Target sequence, a bacterial PfpI family intracellular protease: MTLTAPRLYSEKPGHRFTLNADFAAVKAENYDALVIPGGRAPEYLRLNEEVIKLVQAFDAARKPIAAVCHGPQLLAAAGILQGRTCSAYPACAPEVRLSGGHYADIGIDQAHVDGNLVTAPAWPAHPQWLAKFAALLAE

Starting sequence, a 66-residue minibinder: QEYVVRIRTTYPYLDEGIVTYELEFVLRGLDSPLAPDEERPFLVFMPPPNDDERDTIPFHGTLSPR

Predicted structure:
């Protein structure tokens, strides 16, 4: 079944699960890229040291990282934005700047690429964000 | 060329067994450097269906030619 939503996925009825240690079991070496959707999850995930280590591992390997809306909060918390340009949900712009990054002032439906980072402000940018992510990943 | 971003994985529930998520996005207008049977795995930090985003999980996704 194929579903499309403002987020990267649409729900199917009957799905439910709980996650705790699954991040510790993930090996960045098994993946070519990282995608960080928005919503409220980044607010909580940035407190998880295993999540932060994963973000850092993907960036250290120069693998594509796509982050949208509040997803860039993880990039800021991981300390990988120093001197880099990054879009994000507008309310996150101060957090981007405090982490040493440059907030990209782009349209709500646009995405920004800086090296291995693909960032965008909100769900209207999903088409451009995913297209730029796919282009980096296919290189 | 069209690309498909698929996010599929199998996760055990603590008390319900195995759940499979499947999402598909079609990207248009990209020239594809991928071979017809080539796939690139990526990791997604997926929020749960119930909107309790503290339960966000790592998900396996793939980029492949359509």
């Amino acid at each position: 079944m194929t579903l499309t939503a403002p987020r990267l996925y649409s729900e199917k009825p009957g799905h439910r699960f709980t996650l705790n240690a699954d991040f510790a079991a993930v090996k960045a070496e098994n993946y070519d890229a990282l995608v960080i959707p928005g919503g409220r999850a980044p607010e909580y995930l940035r407190l998880n040291e295993e999540v932060i280590k994963l973000v850092q591992a993907f960036d250290a390997a120069r693998k594509p990282i796509a982050a949208v809306c509040h997803g860039p909060q993880l990039l800021a918390a991981a300390g990988i934005l120093q001197g880099r340009t990054c879009s994000a949900y507008p309310a996150c712009a101060p957090e981007v700047r405090l982490s040493g990054g440059h907030y990209a002032d782009i349209g709500i439906d646009q995405a920004h690429v800086d090296g291995n980072l693909v960032t965008a402000p909100a769900w209207p940018a999903h088409p451009q964000w995913l297209a730029k992510f796919a282009a980096l990943l296919a290189e | 060329q069209e690309y498909v971003v698929r996010i599929r994985t199998t996760y055990p529930y603590l008390d319900e067994g195995i759940v499979t998520y499947e999402l598909e996005f079609v990207l248009r207008g990209l020239d594809s450097p991928l071979a017809p049977d080539e796939e690139r795995p990526f990791l997604v930090f997926m929020p749960p269906p119930n909107d309790d985003e503290r339960d966000t999980i790592p998900f396996h996704g793939t980029l492949s030619p359509r």

The site centers on a target strand, Leu34 to Ile36, and its surrounding helices and loops. The binder's third strand pairs with it backbone to backbone, setting binder Phe42, Leu43 and Phe45 among hydrophobic side chains. All structures and outcomes here are computed rather than measured, and real binding may differ. Each round edits the parent sequence, the best binder so far, and is compared with it.

Q: How would you describe the impact of tyrosine 13 to aspartate and serine 32 to leucine on binding?

A: Strongly positive, by prediction, and both edits enter the parent sequence. Binder Ser32 has no steady contact, whereas Leu32 rests on target Ala134, Ala135 and Ala138, a small-sided, nonpolar helix face that plausibly suits leucine. Binder Asp13 gives up tyrosine's contact with target Phe17 and only grazes His15. The pose also shifts, and neither edit can be credited alone.

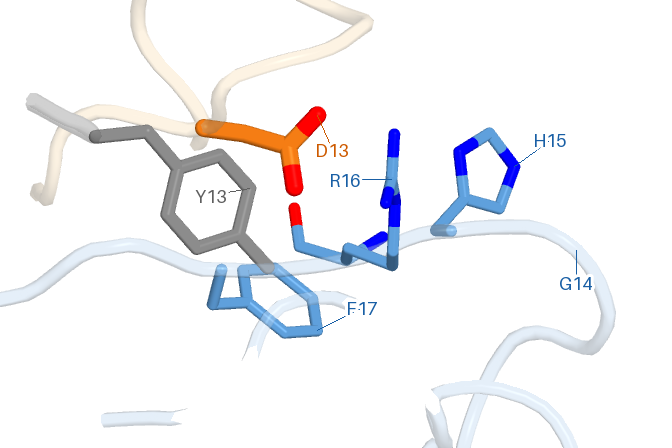
Tyrosine 13 (old, gray) to aspartate (new, orange), with target His15 and Phe17 in blue. Dashes in these pictures mark polar contacts in a single prediction; only those that persist from model to model count as bonds in the text.

Q: What's the binding verdict on tyrosine 21 to histidine and leucine 32 to phenylalanine?

A: Unfavorable: much weaker predicted binding. Binder Phe32 meets the same target alanines, but the binder moves and its Leu30 leaves target Ala131. The ring may be too bulky, although binder position 21, without steady contact before or after, could also contribute.

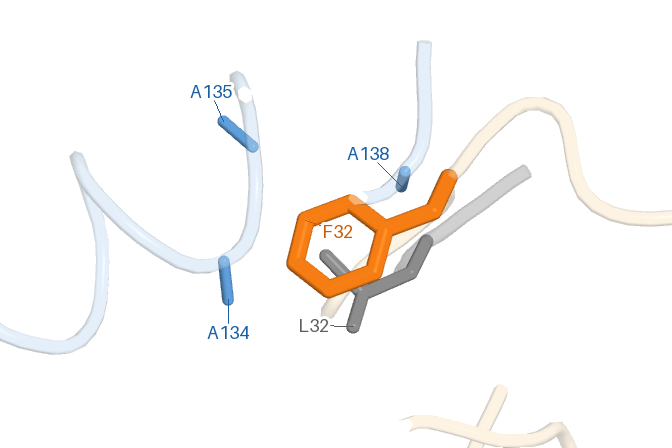
Leucine 32 to phenylalanine, beside target Ala134, Ala135 and Ala138.

Q: Would proline 33 to isoleucine and asparagine 50 to leucine disrupt binding?

A: Yes, predicted binding suffers. Binder Pro33 sits against target Ala138, which isoleucine hardly reaches, and binder position 50 loses its faint contact with target Ser10 and Phe17. Removing proline may also loosen the loop.

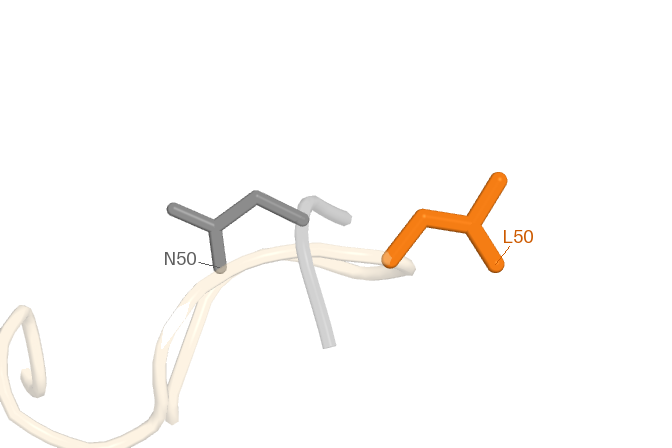
Asparagine 50 to leucine, with the old binder overlaid on the new pose and no target residue nearby.

Q: Is the aspartate 15 to asparagine variant an improvement over the parent sequence?

A: No, it's predicted to be on par. This binder loop residue goes from no steady contact to brushing target Gly14 and His15, so its charge seems to matter little.

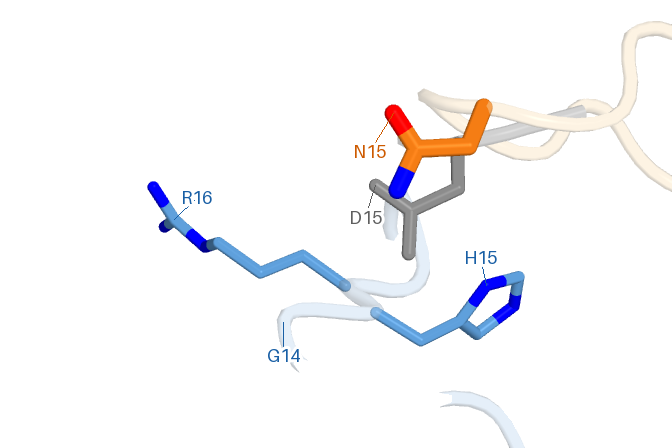
Aspartate 15 to asparagine, near target Gly14, His15 and Arg16.

Q: Would a variant with leucine 32 to methionine and phenylalanine 45 to tyrosine bind less well?

A: Yes, far less well, as modelled. Binder Tyr45 keeps its backbone bond to target Val35 but loses phenylalanine's contacts with target Phe23, Ile36, Leu54 and Leu74. A hydroxyl is probably costly in so oily a pocket. However, binder Met32 also loses target Ala135 and the pose shifts, so the blame may be shared.

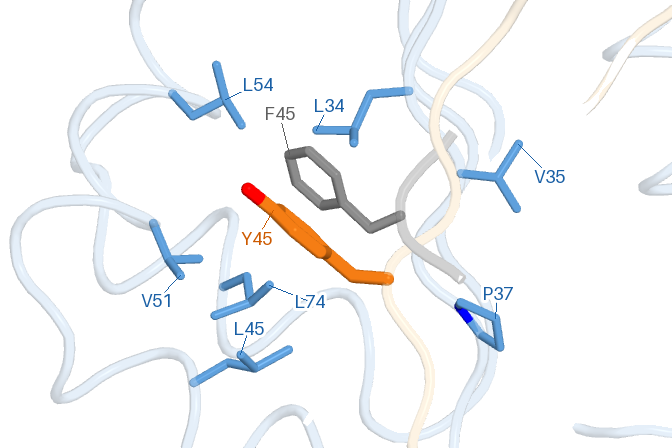
Phenylalanine 45 to tyrosine, among target Leu34, Leu45, Val51 and Leu74.

Q: What impact do leucine 43 to serine and leucine 63 to arginine have on binding?

A: A strongly negative one is expected. In the parent sequence, Leu43 nestles among target Val26, Tyr31, Leu34 and Phe58, while binder Leu63 covers target Ala134 and Leu137. The variant cannot be placed reliably, so its contacts are unknown. Polar side chains presumably suit these hydrophobic patches poorly.

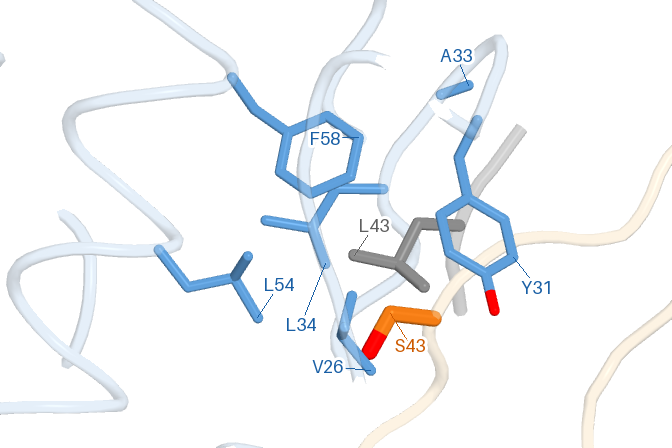
Leucine 43 to serine, with target Val26, Tyr31, Leu34 and Phe58.

Q: What's the verdict on phenylalanine 45 to isoleucine and glutamate 53 to isoleucine?

A: Indifferent: no real change in predicted binding. Binder Ile45 fills less of the pocket, touching target Phe23 and Leu34, but stays nonpolar and keeps the strand pairing. Binder Ile53 loses glutamate's hydrogen bond to the target Arg40 backbone, yet lies against target Arg40, Ala41 and Tyr44. Both edits may be tolerated, or they may offset each other.

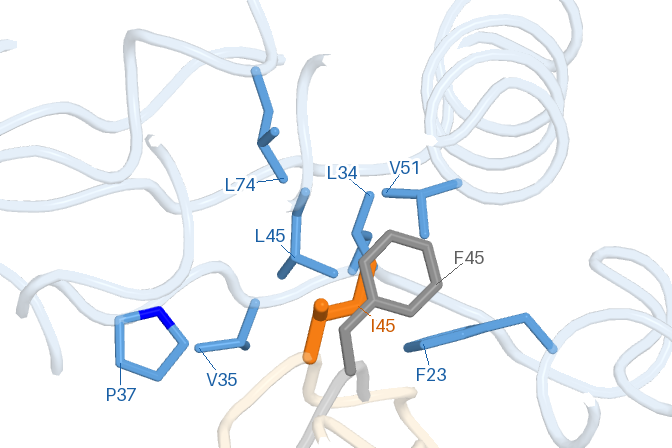
Phenylalanine 45 to isoleucine, with target Phe23, Leu34 and Val35.

Q: Would threonine 9 to methionine and leucine 14 to proline disrupt binding?

A: No, they enhance predicted binding, and both are kept. Their own contacts don't explain why: binder position 9 still has no steady partner, and position 14 still skims target Arg16. Proline may stiffen the loop, and elsewhere binder Leu27 gains contact with target Leu130.

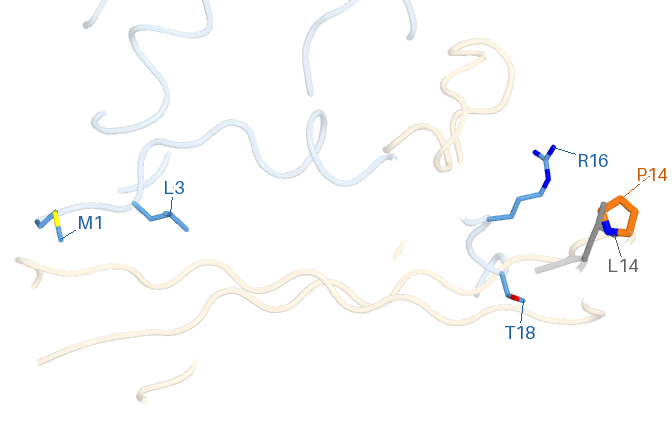
Leucine 14 to proline, near target Arg16 and Thr18.

Q: Does phenylalanine 25 to aspartate improve on the parent sequence?

A: No, the prediction puts them level. Binder Phe25 leans on target Leu3, whereas aspartate just grazes target Leu130. The pose shifts and binder Glu53 lets go of target Ala41, apparently at little cost.

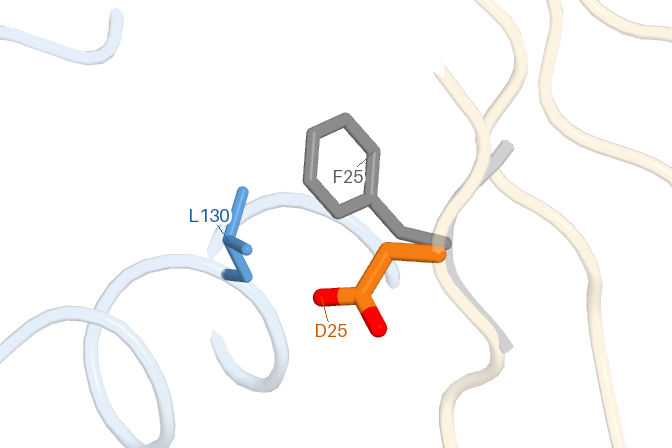
Phenylalanine 25 to aspartate near target Leu130, with the old binder overlaid on the new pose.

Q: Would the phenylalanine 42 to glycine variant bind less well than the parent sequence?

A: Yes, it's predicted to bind far less well. Binder Phe42 spans target Ala33, Val35, Phe133 and Leu137, and with glycine no trustworthy pose emerges. This single edit removes the ring and adds flexibility, probably undermining both hydrophobic burial and the pairing strand.

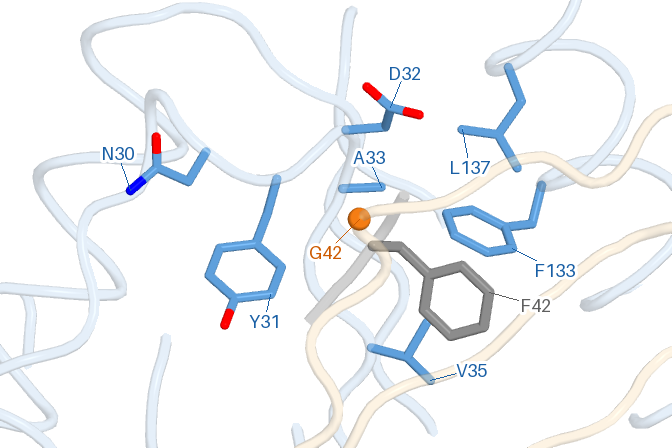
Phenylalanine 42 to glycine, with target Ala33, Val35, Phe133 and Leu137.

Q: How would you describe the impact of valine 19 to leucine and leucine 32 to isoleucine?

A: Negative, the prediction suggests. Binder Ile32 retains the target alanines and binder Leu19 newly reaches target Ser10, but binder Leu27 loses target Leu130. Isoleucine's branch near the backbone may fit less comfortably, though the contacts leave the cause open.

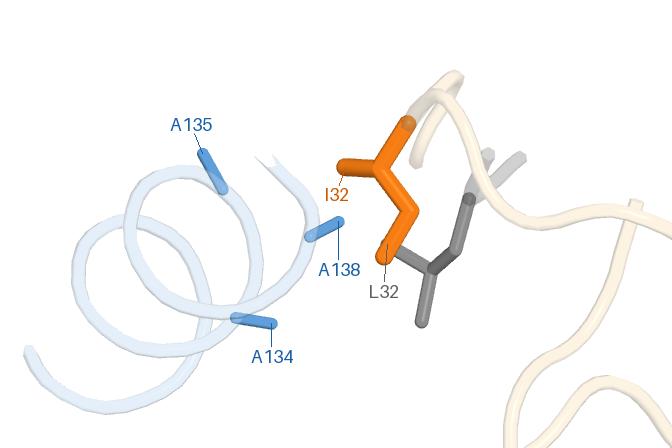
Leucine 32 to isoleucine, facing target Ala134, Ala135 and Ala138.

Q: What's the binding verdict on valine 26 to leucine and threonine 56 to tryptophan?

A: Unfavorable: weaker computed binding. Binder position 26 has no steady contact either way. Binder Trp56 keeps target Ala41 but trades target Leu45 for Pro37, while binder Glu53 detaches from target Gly39 and Arg40. The large ring may push this loop out of place.

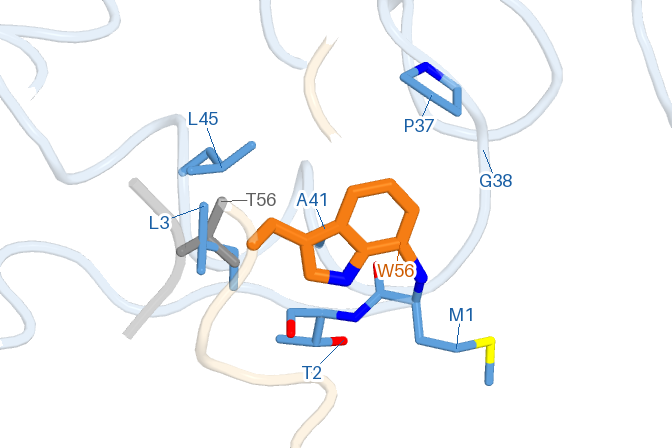
Threonine 56 to tryptophan, beside target Pro37, Ala41 and Leu45.

Q: Would histidine 60 to glutamate disrupt binding?

A: No, modelled binding looks undisturbed, and the parent sequence stays. Either side chain lies against target Tyr31, suggesting that this contact doesn't require a ring on the binder.

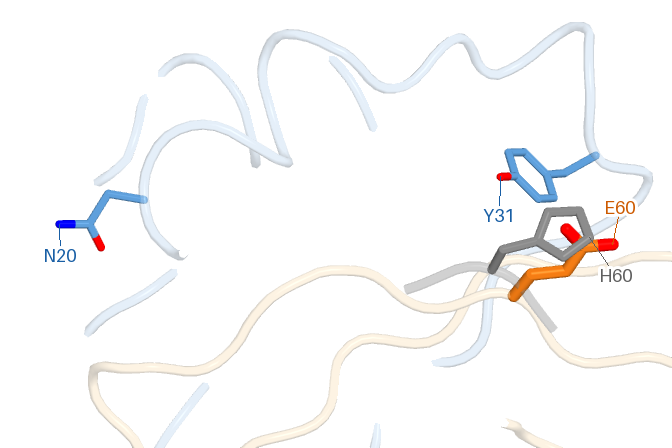
Histidine 60 to glutamate, with target Asn20 and Tyr31.

Q: Is the tyrosine 21 to arginine variant an improvement?

A: Yes, a predicted improvement, and it becomes the parent sequence. Binder Tyr21 touches target Pro13 at this stage, whereas arginine finds no steady partner. The pose shifts and binder Leu27 leaves target Leu130, so the contacts don't account for the gain.

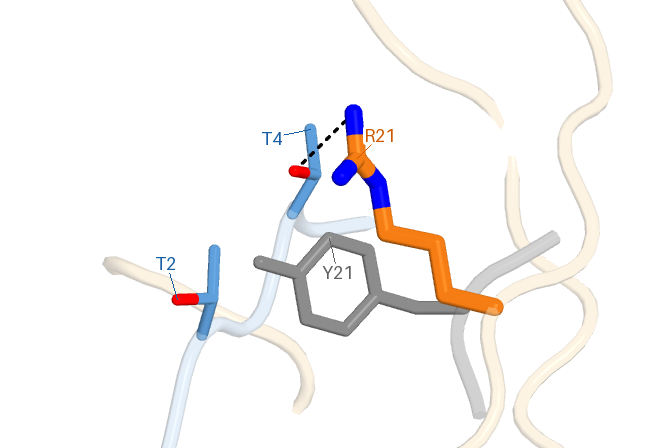
Tyrosine 21 to arginine near target Thr2 and Thr4, with the old binder overlaid on the new pose.

Q: Would a variant with glutamate 53 to aspartate and aspartate 55 to glutamate bind less well?

A: Yes, less well, by prediction. Binder Glu53 lies along target Gly39, Arg40 and Ala41, hydrogen bonding to the backbone of the latter two. Aspartate retains only the Arg40 bond, and binder position 55 still lacks steady contact. Lost packing may matter more than charge, since the earlier Ile53 variant keeps packing here and holds level.

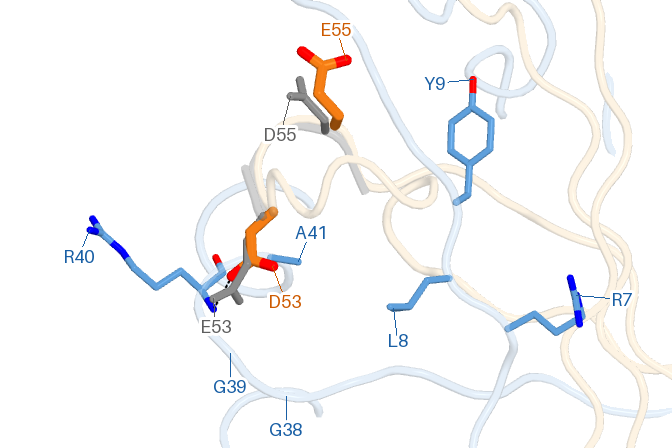
Glutamate 53 to aspartate and aspartate 55 to glutamate, with target Gly39, Arg40 and Ala41.

Q: What impact do aspartate 55 to histidine and proline 58 to leucine have?

A: Strongly negative, as computed. Binder His55 gains target Leu19 and Asn20, and binder Leu58 adds target Ala21 to proline's partners, Phe23 and Val26. But the binder moves, pulling its Glu53 and Thr56 off target Ala41. The new contacts may come at the expense of overall fit.

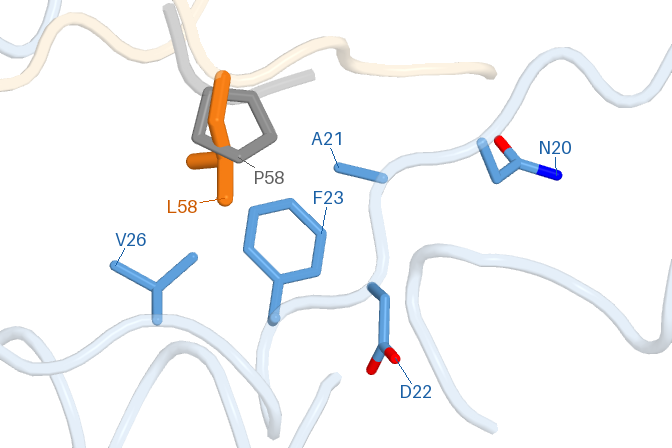
Proline 58 to leucine, beside target Ala21, Phe23 and Val26.

Q: What's the verdict on arginine 40 to methionine and proline 58 to phenylalanine?

A: Unfavorable: much weaker binding is expected. Binder Arg40 hydrogen bonds to the backbone of target Leu137, Ala138 and Glu139, where a helix end should welcome positive charge. Methionine touches target Asp32 and Leu137 without those bonds. Binder Phe58 keeps proline's partners and adds a backbone bond to target Asn20, but the pose shifts. Either edit could be responsible.

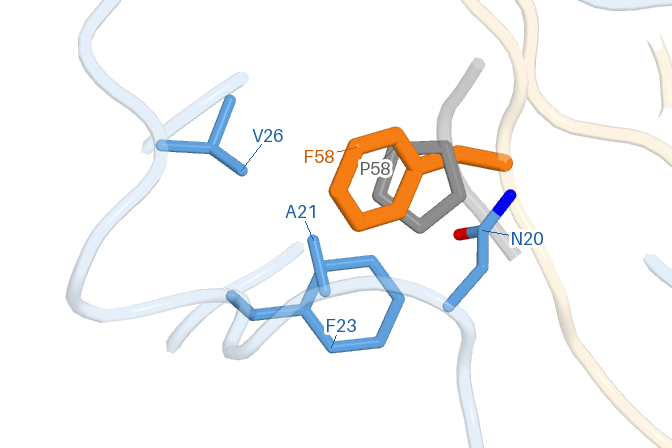
Proline 58 to phenylalanine, beside target Asn20, Phe23 and Val26.

Q: Would aspartate 51 to glycine and isoleucine 57 to leucine disrupt binding?

A: No, they enhance predicted binding, and both are kept. Binder position 57 moves from target Asn20 and Ala21 to Leu19 and Asp22, while binder Gly51 newly brushes target Arg7. Binder Arg54 and His60 gain hydrogen bonds to target Tyr44 and Tyr31, respectively, though binder Glu53 loses its bond to target Ala41. Glycine's flexibility or leucine's shape may help this segment settle.

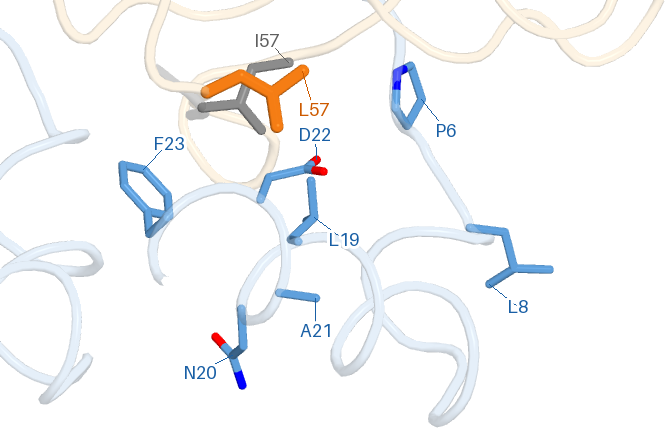
Isoleucine 57 to leucine, with target Leu19, Asn20, Ala21 and Asp22.

The best design overall combines Met9, Asp13, Pro14, Arg21, Leu32, Gly51 and Leu57. It is predicted to bind far better than the start, with a confidently modelled interface.

Final sequence: QEYVVRIRMTYPDPDEGIVTRELEFVLRGLDLPLAPDEERPFLVFMPPPNGDERDTLPFHGTLSPR

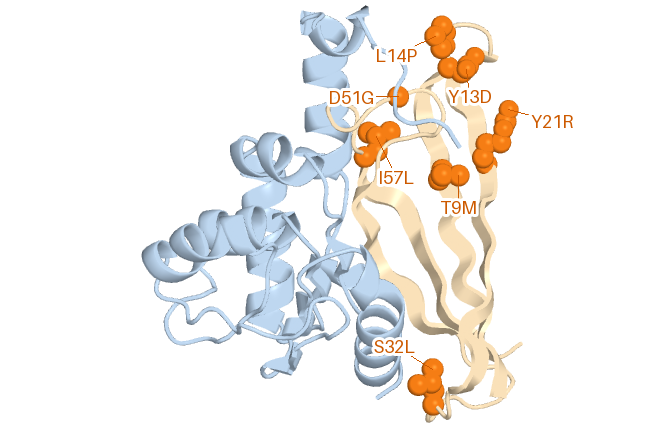
The final complex, with the target pale blue, the binder pale orange and side chains that differ from the start as orange spheres.

Against this target, the predictions favor a binder strand that pairs with the backbone of target Asp32, Ala33 and Val35 and carries hydrophobic side chains. Binder Phe42 has the clearest individual support. Paired edits suggest keeping leucine at binder positions 43 and 63, and a nonpolar residue, phenylalanine or possibly isoleucine, at 45.

Around that strand, they favor binder Leu32 on the target's alanine-rich helix, binder Arg40 at that helix's end, and binder Pro58 against target Phe23 and Val26. Binder position 53 appears to need a side chain that packs along target Arg40, with a modest one at 56. Binder positions 15, 25 and 60 tolerate the edits tried, while Arg21 shows that a residue without steady contact can still matter.

In the binder, the predictions argue against glycine at 42. Less certainly, because the edits come in pairs, they disfavor polar groups at 43, 45 or 63, tryptophan at 56, aspartate at 53, and replacing Leu32, Pro33, Arg40 or Pro58.